The target was a bacterial cupin type-2 domain-containing protein, possibly a single domain of it.

Target sequence: MNIFENLPHIEQNSEYFHTLFQKENIEIVKILSNDLQNGEWYNQSEDEWVVLLEGEAQLEFTESARELKKGDYLFIPAYTKHRVSRTSSNALWLAVHFKPSSG

The binder was a 113-residue nanobody (VHH), numbered here sequentially and not by an antibody scheme.

Starting design: QVQLVESGGGLVQPGRSLRLSCAASGYGVDYRRRAWYRQAPGKQRELVASISSDGDTKYADSVKGRFTISRDNGKNTVYLQMNSLKPEDTAVYYCNVKNTDYWGQGTQVTVSS

The predicted pose of the binder on its target:
């Protein structure tokens, strides 16, 4: 299996989520973004570790923004409001969502 | 695996109301935008309404003011309240997790006198 192979075509200004692995407390997902502008705000209950594997992006938080390039990664704690405000046409992400320890 | 189950479809007279439900099971649904699509015979599937995890809604022009989408994150369920139904609303209604291949099997709504 190769994360870069068999990528679907998606529309401009859109994103697509494909689950690679899932257990009761963890999800590993690859995300495609095609020239995304002002993506959806997320405020999820899971912790997230994410890396940009291809392309360029801007990740926006309520009071800040962070530019990302290929290979950049970060941790986004649960209930941290964020969105992808911009991507290149070929952005590919790997995200790991997992439950916080105290449920 | 995510599973989506629609319910609430049926046969109703024009001007009446129906409420559709879409219950989701599986991990990774609560942070994503949920949507209702519909497909009438011989037509392409079209977006009817969507709602983000924090409640932002979008509607097709043909249903604005008549349909209301809502969600109950505690039950992982999305609803479509359909008021003032018209014959052109006749279709199979599908729920979907936006930007994924997760679709329900559909529920038939038929509006006729």
């Amino acid at each position: 299996m190769n994360i870069f192979e068999n990528l679907p075509h998606i529309e401009q200004n859109s994103e697509y989520f494909h689950t690679l692995f899932q257990k009761e407390n963890i999800e590993i997902v690859k995300i495609l973004s095609n020239d995304l502008q002002n993506g959806e705000w997320y405020n999820q209950s899971e912790d997230e570790w994410v890396v940009l594997l291809e392309g360029e992006a801007q990740l926006e938080f309520t009071e800040s923004a962070r530019e990302l390039k290929k290979g950049d990664y970060l941790f986004i704690p649960a209930y941290t409001k964020h969105r992808v405000s911009r991507t290149s046409s070929n952005a590919l992400w790997l995200a790991v969502h997992f439950k916080p320890s105290s449920g | 695996q995510v599973q989506l189950v629609e319910s609430g479809g049926g046969l109703v007279q024009p001007g009446r109301s129906l409420r559709l439900s879409c219950a989701a099971s599986g991990y990774g649904v609560d942070y994503r935008r949920r949507a209702w699509y519909r497909q009438a015979p011989g037509k392409q599937r079209e977006l009817v309404a969507s709602i983000s995890s924090d409640g932002d809604t979008k509607y097709a022009d043909s249903v604005k003011g008549r349909f209301t989408i809502s969600r109950d994150n505690g039950k992982n369920t999305v609803y479509l309240q359909m008021n003032s139904l018209k014959p052109e609303d006749t279709a199979v209604y599908y729920c979907n997790v936006k930007n994924t291949d997760y679709w329900g099997q559909g529920t038939q709504v038929t509006v006729s006198s």

The site spanned target strands carrying Tyr16, Phe17, Gln22, Glu27 and His97, and loops that included the stretch from Glu40 to Glu46. It mixed aromatic rings with acidic side chains, and the starting nanobody met it mainly through CDR1 and CDR3. All structures and outcomes below were computed, not measured.

## Step 1: R33K

Predicted effect on affinity, R33K: detrimental. In CDR1, Arg33 had rested against target Glu40 and formed a salt bridge with it. Lysine kept the charge, but the binder could no longer be placed reliably. Arginine's longer reach and broad guanidinium group may have mattered. The starting sequence remained the working design.

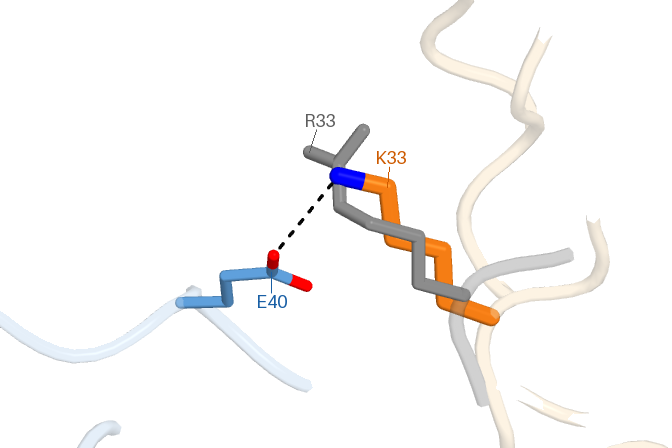
R33K beside target Glu40, with the old side chain gray, the new one orange and target residues blue. These views use one predicted model apiece and draw its polar contacts as dashes; the discussion ignores those that don't recur across predictions.

## Step 2: Y31A/S52P/N99S

Carrying Y31A/S52P/N99S, the binder was predicted to bind more weakly than the working design. CDR1 Tyr31 had hydrogen-bonded to target Glu27 and lain against Tyr42, Gln44 and His97. CDR2 Ser52 had grazed target Glu40, and CDR3 Asn99 had paired its backbone with that of target Phe17. The variant gave no dependable pose and was dropped. Losing the ring was a plausible cause, though it was not isolated.

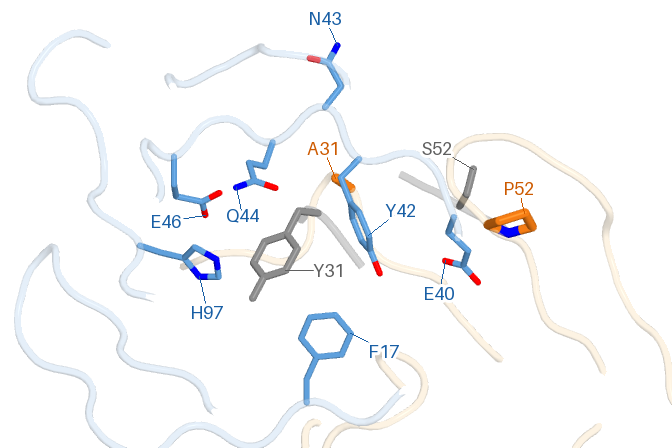
Y31A and S52P with target residues including Phe17, Glu40, Tyr42 and His97.

## Step 3: Y27L/N99F/Y102F

In the Y27L/N99F/Y102F variant, the modelled interaction was preserved. CDR1 Leu27 kept the backbone hydrogen bond to target Gln22, trading contact with Glu46 for Asn25 and Lys99. In CDR3, Phe99 kept the backbone pairing with target Phe17, and residue 102 still only brushed target Thr19. Backbone bonds can survive a change of side chain, which probably explained the tolerance. The mutations were not kept.

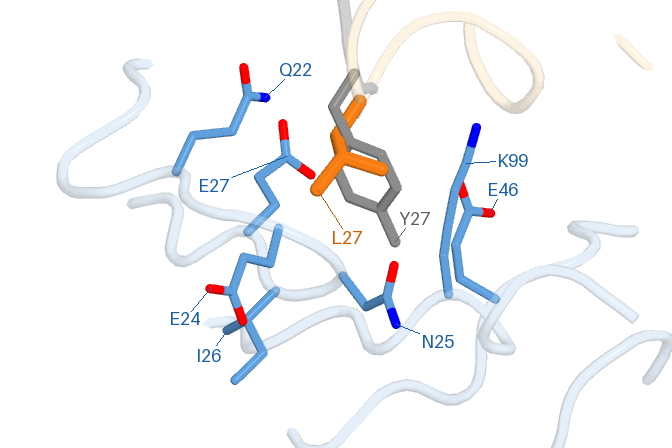
Y27L with target residues including Gln22, Asn25, Glu27 and Glu46.

## Step 4: S52P

Effect on affinity, S52P: none expected. Like serine, proline at this CDR2 position hardly reached target Glu40. Elsewhere, binder Asp54 gained a salt bridge to target Lys81, and binder Asp101 lost its packing against target Tyr16. Proline alone therefore seemed unlikely to account for step 2. Serine stayed.

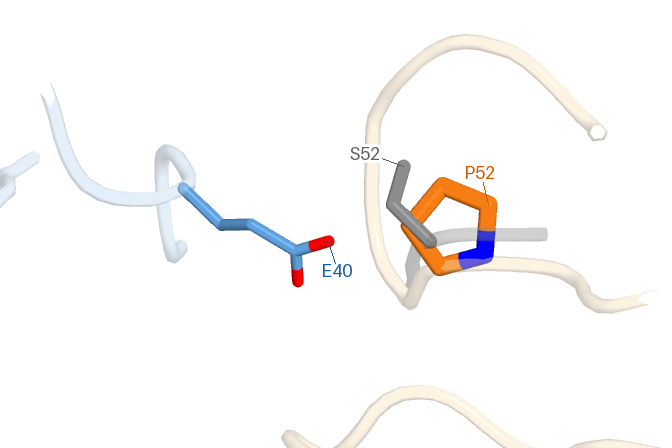
S52P beside target Glu40.

## Step 5: D101N

With D101N, predicted binding roughly matched that of the working design. CDR3 Asp101 had touched and hydrogen-bonded to target Tyr16, whereas asparagine only skimmed it. Binder Tyr31 gained contact with target Phe17, and the salt bridge from step 4 reappeared. Either the lost bond mattered little or these gains offset it. Aspartate stayed.

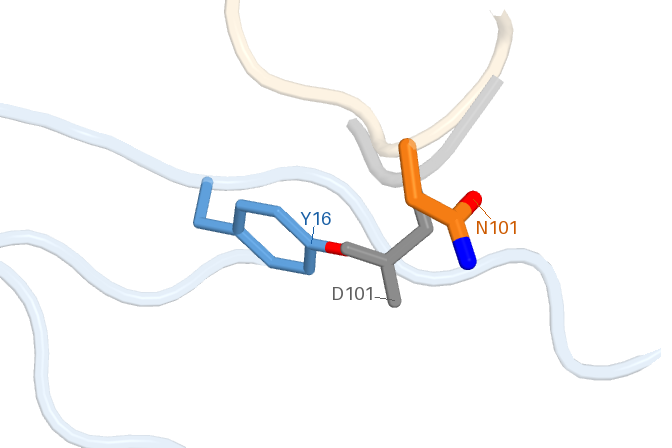
D101N beside target Tyr16.

## Step 6: Y31N/R33G/T100R

In the Y31N/R33G/T100R variant, computed binding strength was maintained, although the pose shifted. Binder Asn31 exchanged the ring's contacts for a hydrogen bond to the target's Asn43 backbone, and Gly33 gave up the salt bridge to target Glu40. In CDR3, where threonine had made little contact, Arg100 formed a salt bridge with target Glu27, hydrogen-bonded to His97 and touched target Val29. A new cation on this acidic surface may have compensated for the losses. The working design was unchanged.

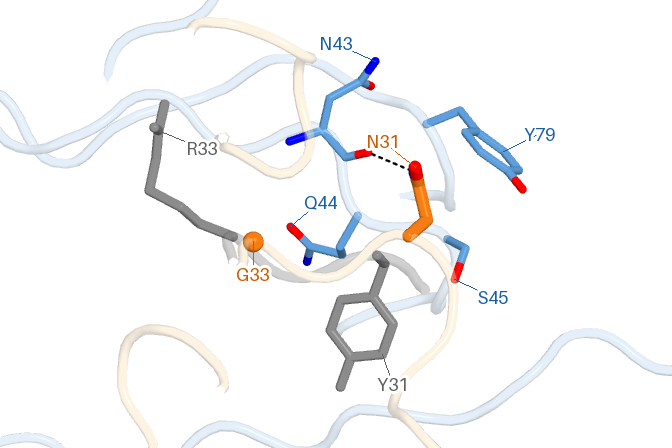
Y31N and R33G, with the old binder laid onto the new pose, near target Asn43, Gln44, Ser45 and Tyr79.

## Step 7: G28V

Predicted effect on affinity, G28V: beneficial. CDR1 Gly28 had grazed target Gln22 and Glu27, and valine made no stable contact of its own. Nearby, binder Asp30 gained a backbone hydrogen bond to target Glu46 and binder Tyr31 reached target Phe17, while binder Tyr27 left target Glu27 and Glu46. Replacing flexible glycine with a β-branched residue may have steadied a useful loop shape. G28V entered the working design.

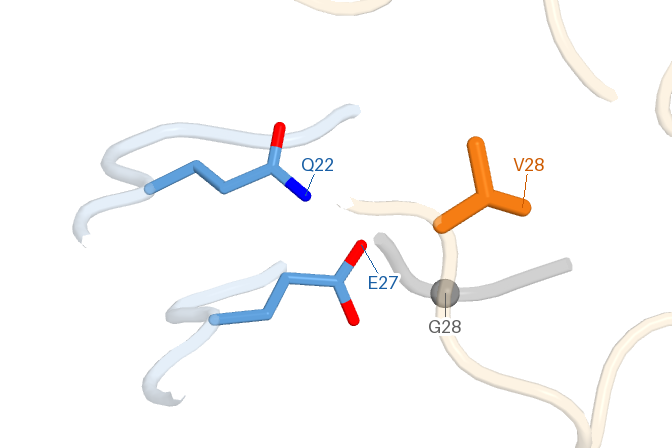
G28V near target Gln22 and Glu27.

## Step 8: V28T

Carrying V28T, the binder was expected to bind about as well as the new working design. Unlike valine, threonine touched target Glu24 and hydrogen-bonded to its backbone, but with no net benefit. The branched shape shared by both residues seemed more important than the hydroxyl. Valine stayed.

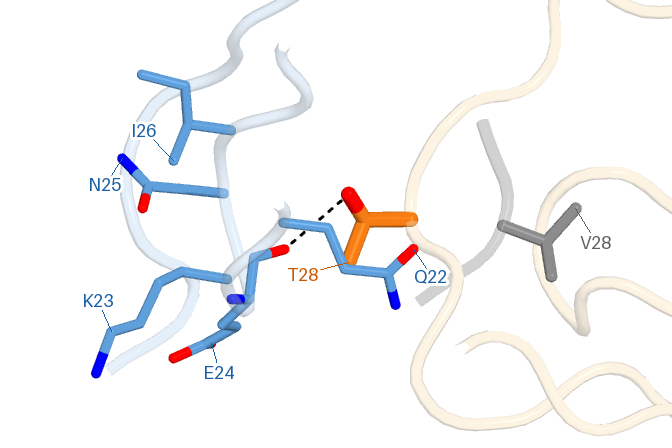
V28T beside target Gln22 through Ile26.

## Step 9: V29S

In the V29S variant, the predicted interaction held level. The binder's CDR1 Val29 had lain against target Glu27 and Glu46. Serine hydrogen-bonded to Glu27 and touched Glu46 and His97. Binder Tyr27 and Asp30 gained hydrogen bonds to the target's acidic loop, while binder Tyr31 lost its bond to Glu27, so the changes apparently cancelled out. The mutation was set aside.

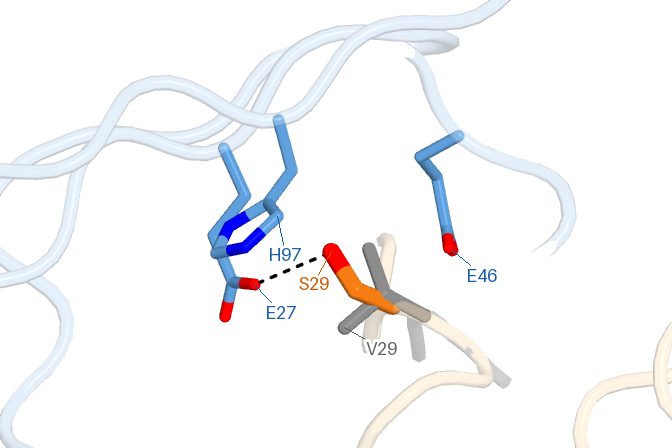
V29S with target Glu27, Glu46 and His97.

## Step 10: V28S

Predicted effect on affinity, V28S: strongly detrimental. Binder Val28 had no lasting target contact to lose, yet serine left no reliably modelled complex. Contacts did not explain this. Since valine and threonine fared alike, and glycine and serine fared worse, β-branching probably supported the shape of CDR1. Valine stayed.

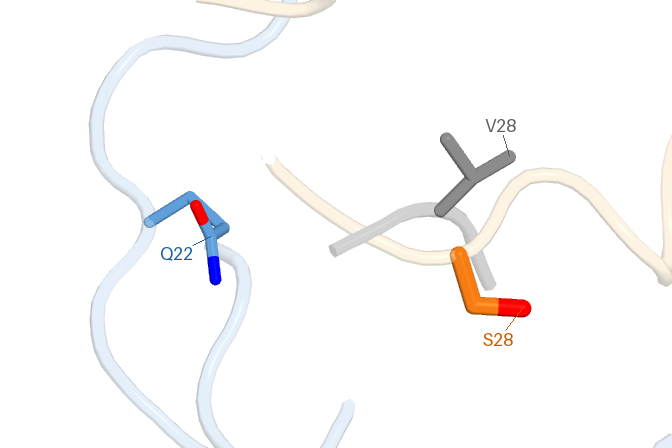
V28S near target Gln22.

## Step 11: D101F

With D101F, the modelled interaction was about equal to that of the working design. Phenylalanine in CDR3 still lay against target Tyr16 but could not hydrogen-bond to it. As in step 5, that bond appeared dispensable. The mutation was not adopted.

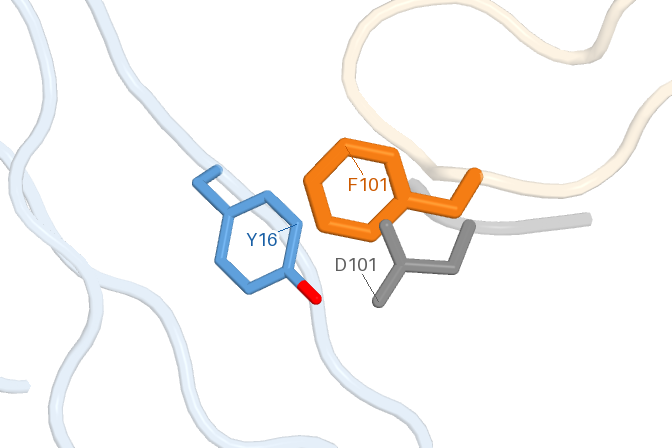
D101F beside target Tyr16.

## Step 12: S53Y

In the S53Y variant, predicted affinity was preserved. CDR2 Ser53 had skimmed target Trp41, Tyr42 and Asn43, and tyrosine found no consistent partner. The interface edge seemed to have room for a ring without rewarding it. Serine stayed.

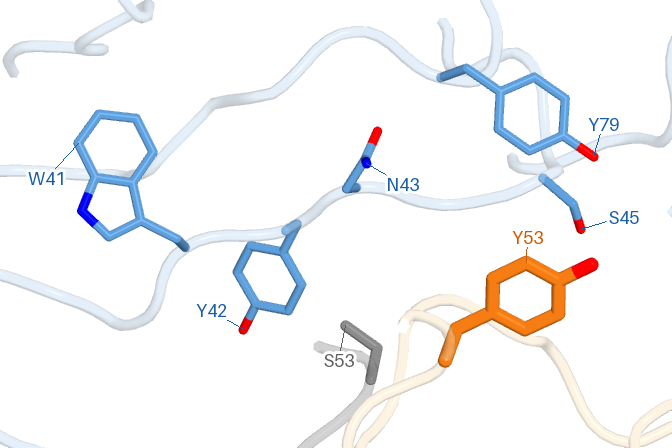
S53Y near target residues including Trp41, Tyr42 and Asn43.

## Step 13: Y31F

Computed effect on affinity, Y31F: detrimental. Phenylalanine kept the ring's contacts with target Phe17, Tyr42, Gln44 and His97 but lost the hydrogen bond to Glu27. New contacts from binder Tyr27 and Val29 did not make up the difference. The hydroxyl seemed useful here; when its bond had vanished without cost in steps 6 and 9, another residue had taken up Glu27. Tyrosine stayed.

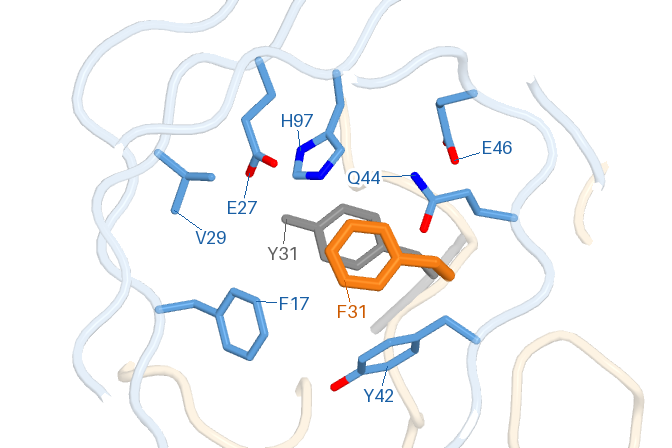
Y31F among target residues including Phe17, Glu27, Tyr42 and His97.

## Step 14: D30N

Carrying D30N, the binder was predicted to match the working design. CDR1 Asp30 had hydrogen-bonded to target Ser45 and, through its backbone, to Glu46, whose negative charge lay close to its own. Asparagine removed that repulsion and bonded to Glu46, but lost Ser45, while binder Tyr31 lost contact with target Tyr42. The trade appeared even and was not kept.

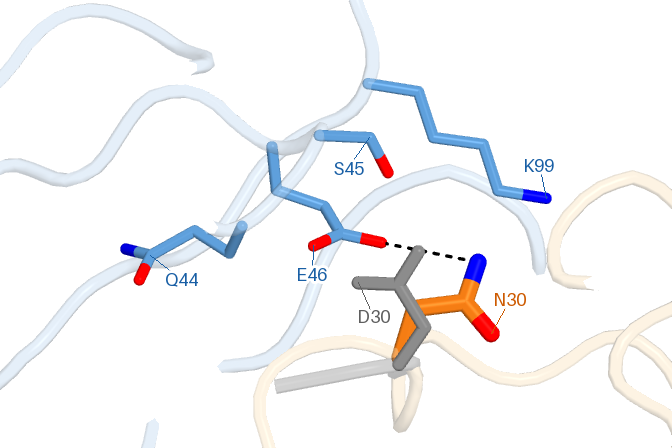
D30N with target Gln44, Ser45, Glu46 and Lys99.

## Step 15: V29I

In the V29I variant, the predicted interaction was strengthened. Where binder Val29 had rested against target Glu27 and Glu46, Ile29 made a backbone hydrogen bond to Glu46, and binder Val28 came against Glu27. The larger side chain probably helped by repositioning CDR1, since it added no packing against the target. V29I joined G28V in the working design.

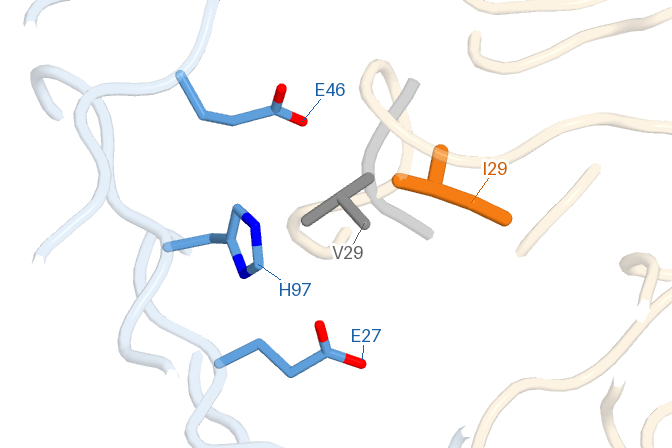
V29I with target Glu27, Glu46 and His97.

## Step 16: Y31W

Predicted effect on affinity, Y31W: strongly detrimental. Tryptophan kept most of tyrosine's packing and a hydrogen bond to target Glu27. However, binder residues 29 and 31 both lost their backbone bonds to target Glu46, binder Val28 left Glu27, and binder Asp54 lost its salt bridge to target Lys81. In this setting, the bulkier indole may have displaced the loop. Tyrosine stayed.

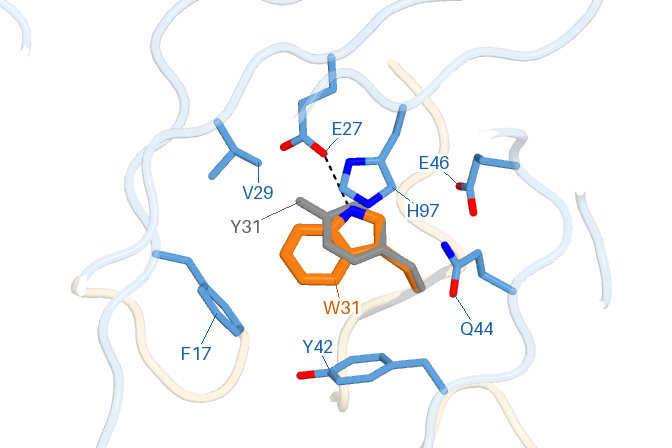
Y31W among target residues including Phe17, Glu27, Glu46 and His97.

## Step 17: R32M/R33H/S53H

With R32M/R33H/S53H, modelled binding was far weaker than that of the working design. In CDR1, Met32 still touched target Phe17, while His33 replaced the salt bridge to target Glu40 with a hydrogen bond. CDR2 His53 kept the bond to the target's Asn43 backbone. Binder Val28 lost contact with target Asn25, Ile26 and Glu27. Removing two positive charges facing an acidic site was a likely cause, though no mutation was isolated. All three were dropped.

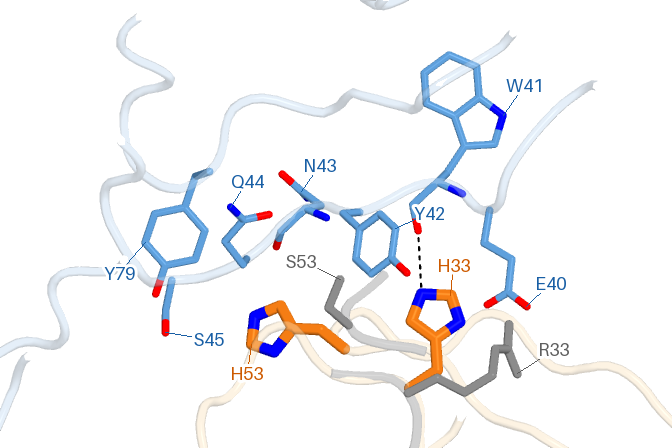
S53H and R33H near target residues including Glu40, Asn43 and Gln44.

## Step 18: Y27M/Y31W/S53Q

In the Y27M/Y31W/S53Q variant, the predicted interaction was greatly strengthened. Binder Tyr27 had packed only against target Gln22, whereas Met27 reached Asn25, Ile26, Glu46 and His97. Binder Trp31 lay against target Phe17, Tyr42, Gln44 and His97, with its side-chain hydrogen bond going to Glu46 instead of Glu27. Binder Gln53 kept the bond to the target's Asn43 backbone. Binder Val28 took over from Ile29 in bonding to Glu46, and framework Val2 gained a backbone bond to target Gln22.

Tryptophan alone had fared much worse, so its effect depended on its companions. Flexible methionine may have let CDR1 settle around the indole, but its contribution could not be separated from that of Gln53. All three mutations were kept.

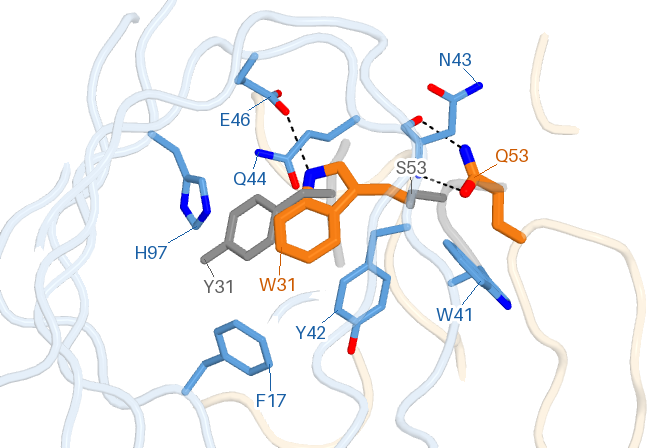
Y31W and S53Q among target residues including Phe17, Tyr42, Asn43, Glu46 and His97.

## The final design and the target's preferences

The best design carried Y27M/G28V/V29I/Y31W/S53Q. Its interface was modelled with confidence, and it was predicted to bind far better than the start.

Final sequence: QVQLVESGGGLVQPGRSLRLSCAASGMVIDWRRRAWYRQAPGKQRELVASISQDGDTKYADSVKGRFTISRDNGKNTVYLQMNSLKPEDTAVYYCNVKNTDYWGQGTQVTVSS

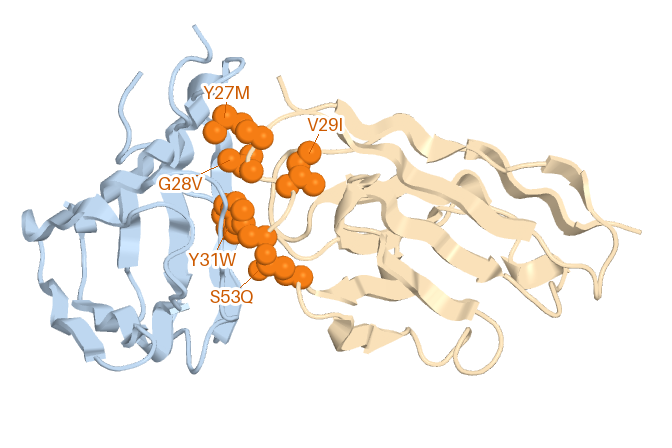
The whole final complex, with the target pale blue, the binder pale orange and side chains that differ from the start as orange spheres.

The predictions favored an interface carried by CDR1. Position 31 suited an aromatic ring with a hydrogen-bond donor, set against target Phe17, Tyr42, Gln44 and His97 and within reach of a glutamate. Tyrosine served, and tryptophan did so only alongside Met27 and Gln53. The loop did best with a β-branched residue at 28, isoleucine at 29, and arginines at 32 and 33, which in the final model formed salt bridges with target Glu27 and Glu40. Binder positions 52, 53, 99 and 101 appeared more tolerant, with 53 and 99 bonding to the target backbone.

The predictions argued against glycine or serine at binder position 28, phenylalanine or an unaccompanied tryptophan at 31, and giving up the CDR1 arginines without compensating contacts, even for lysine at 33.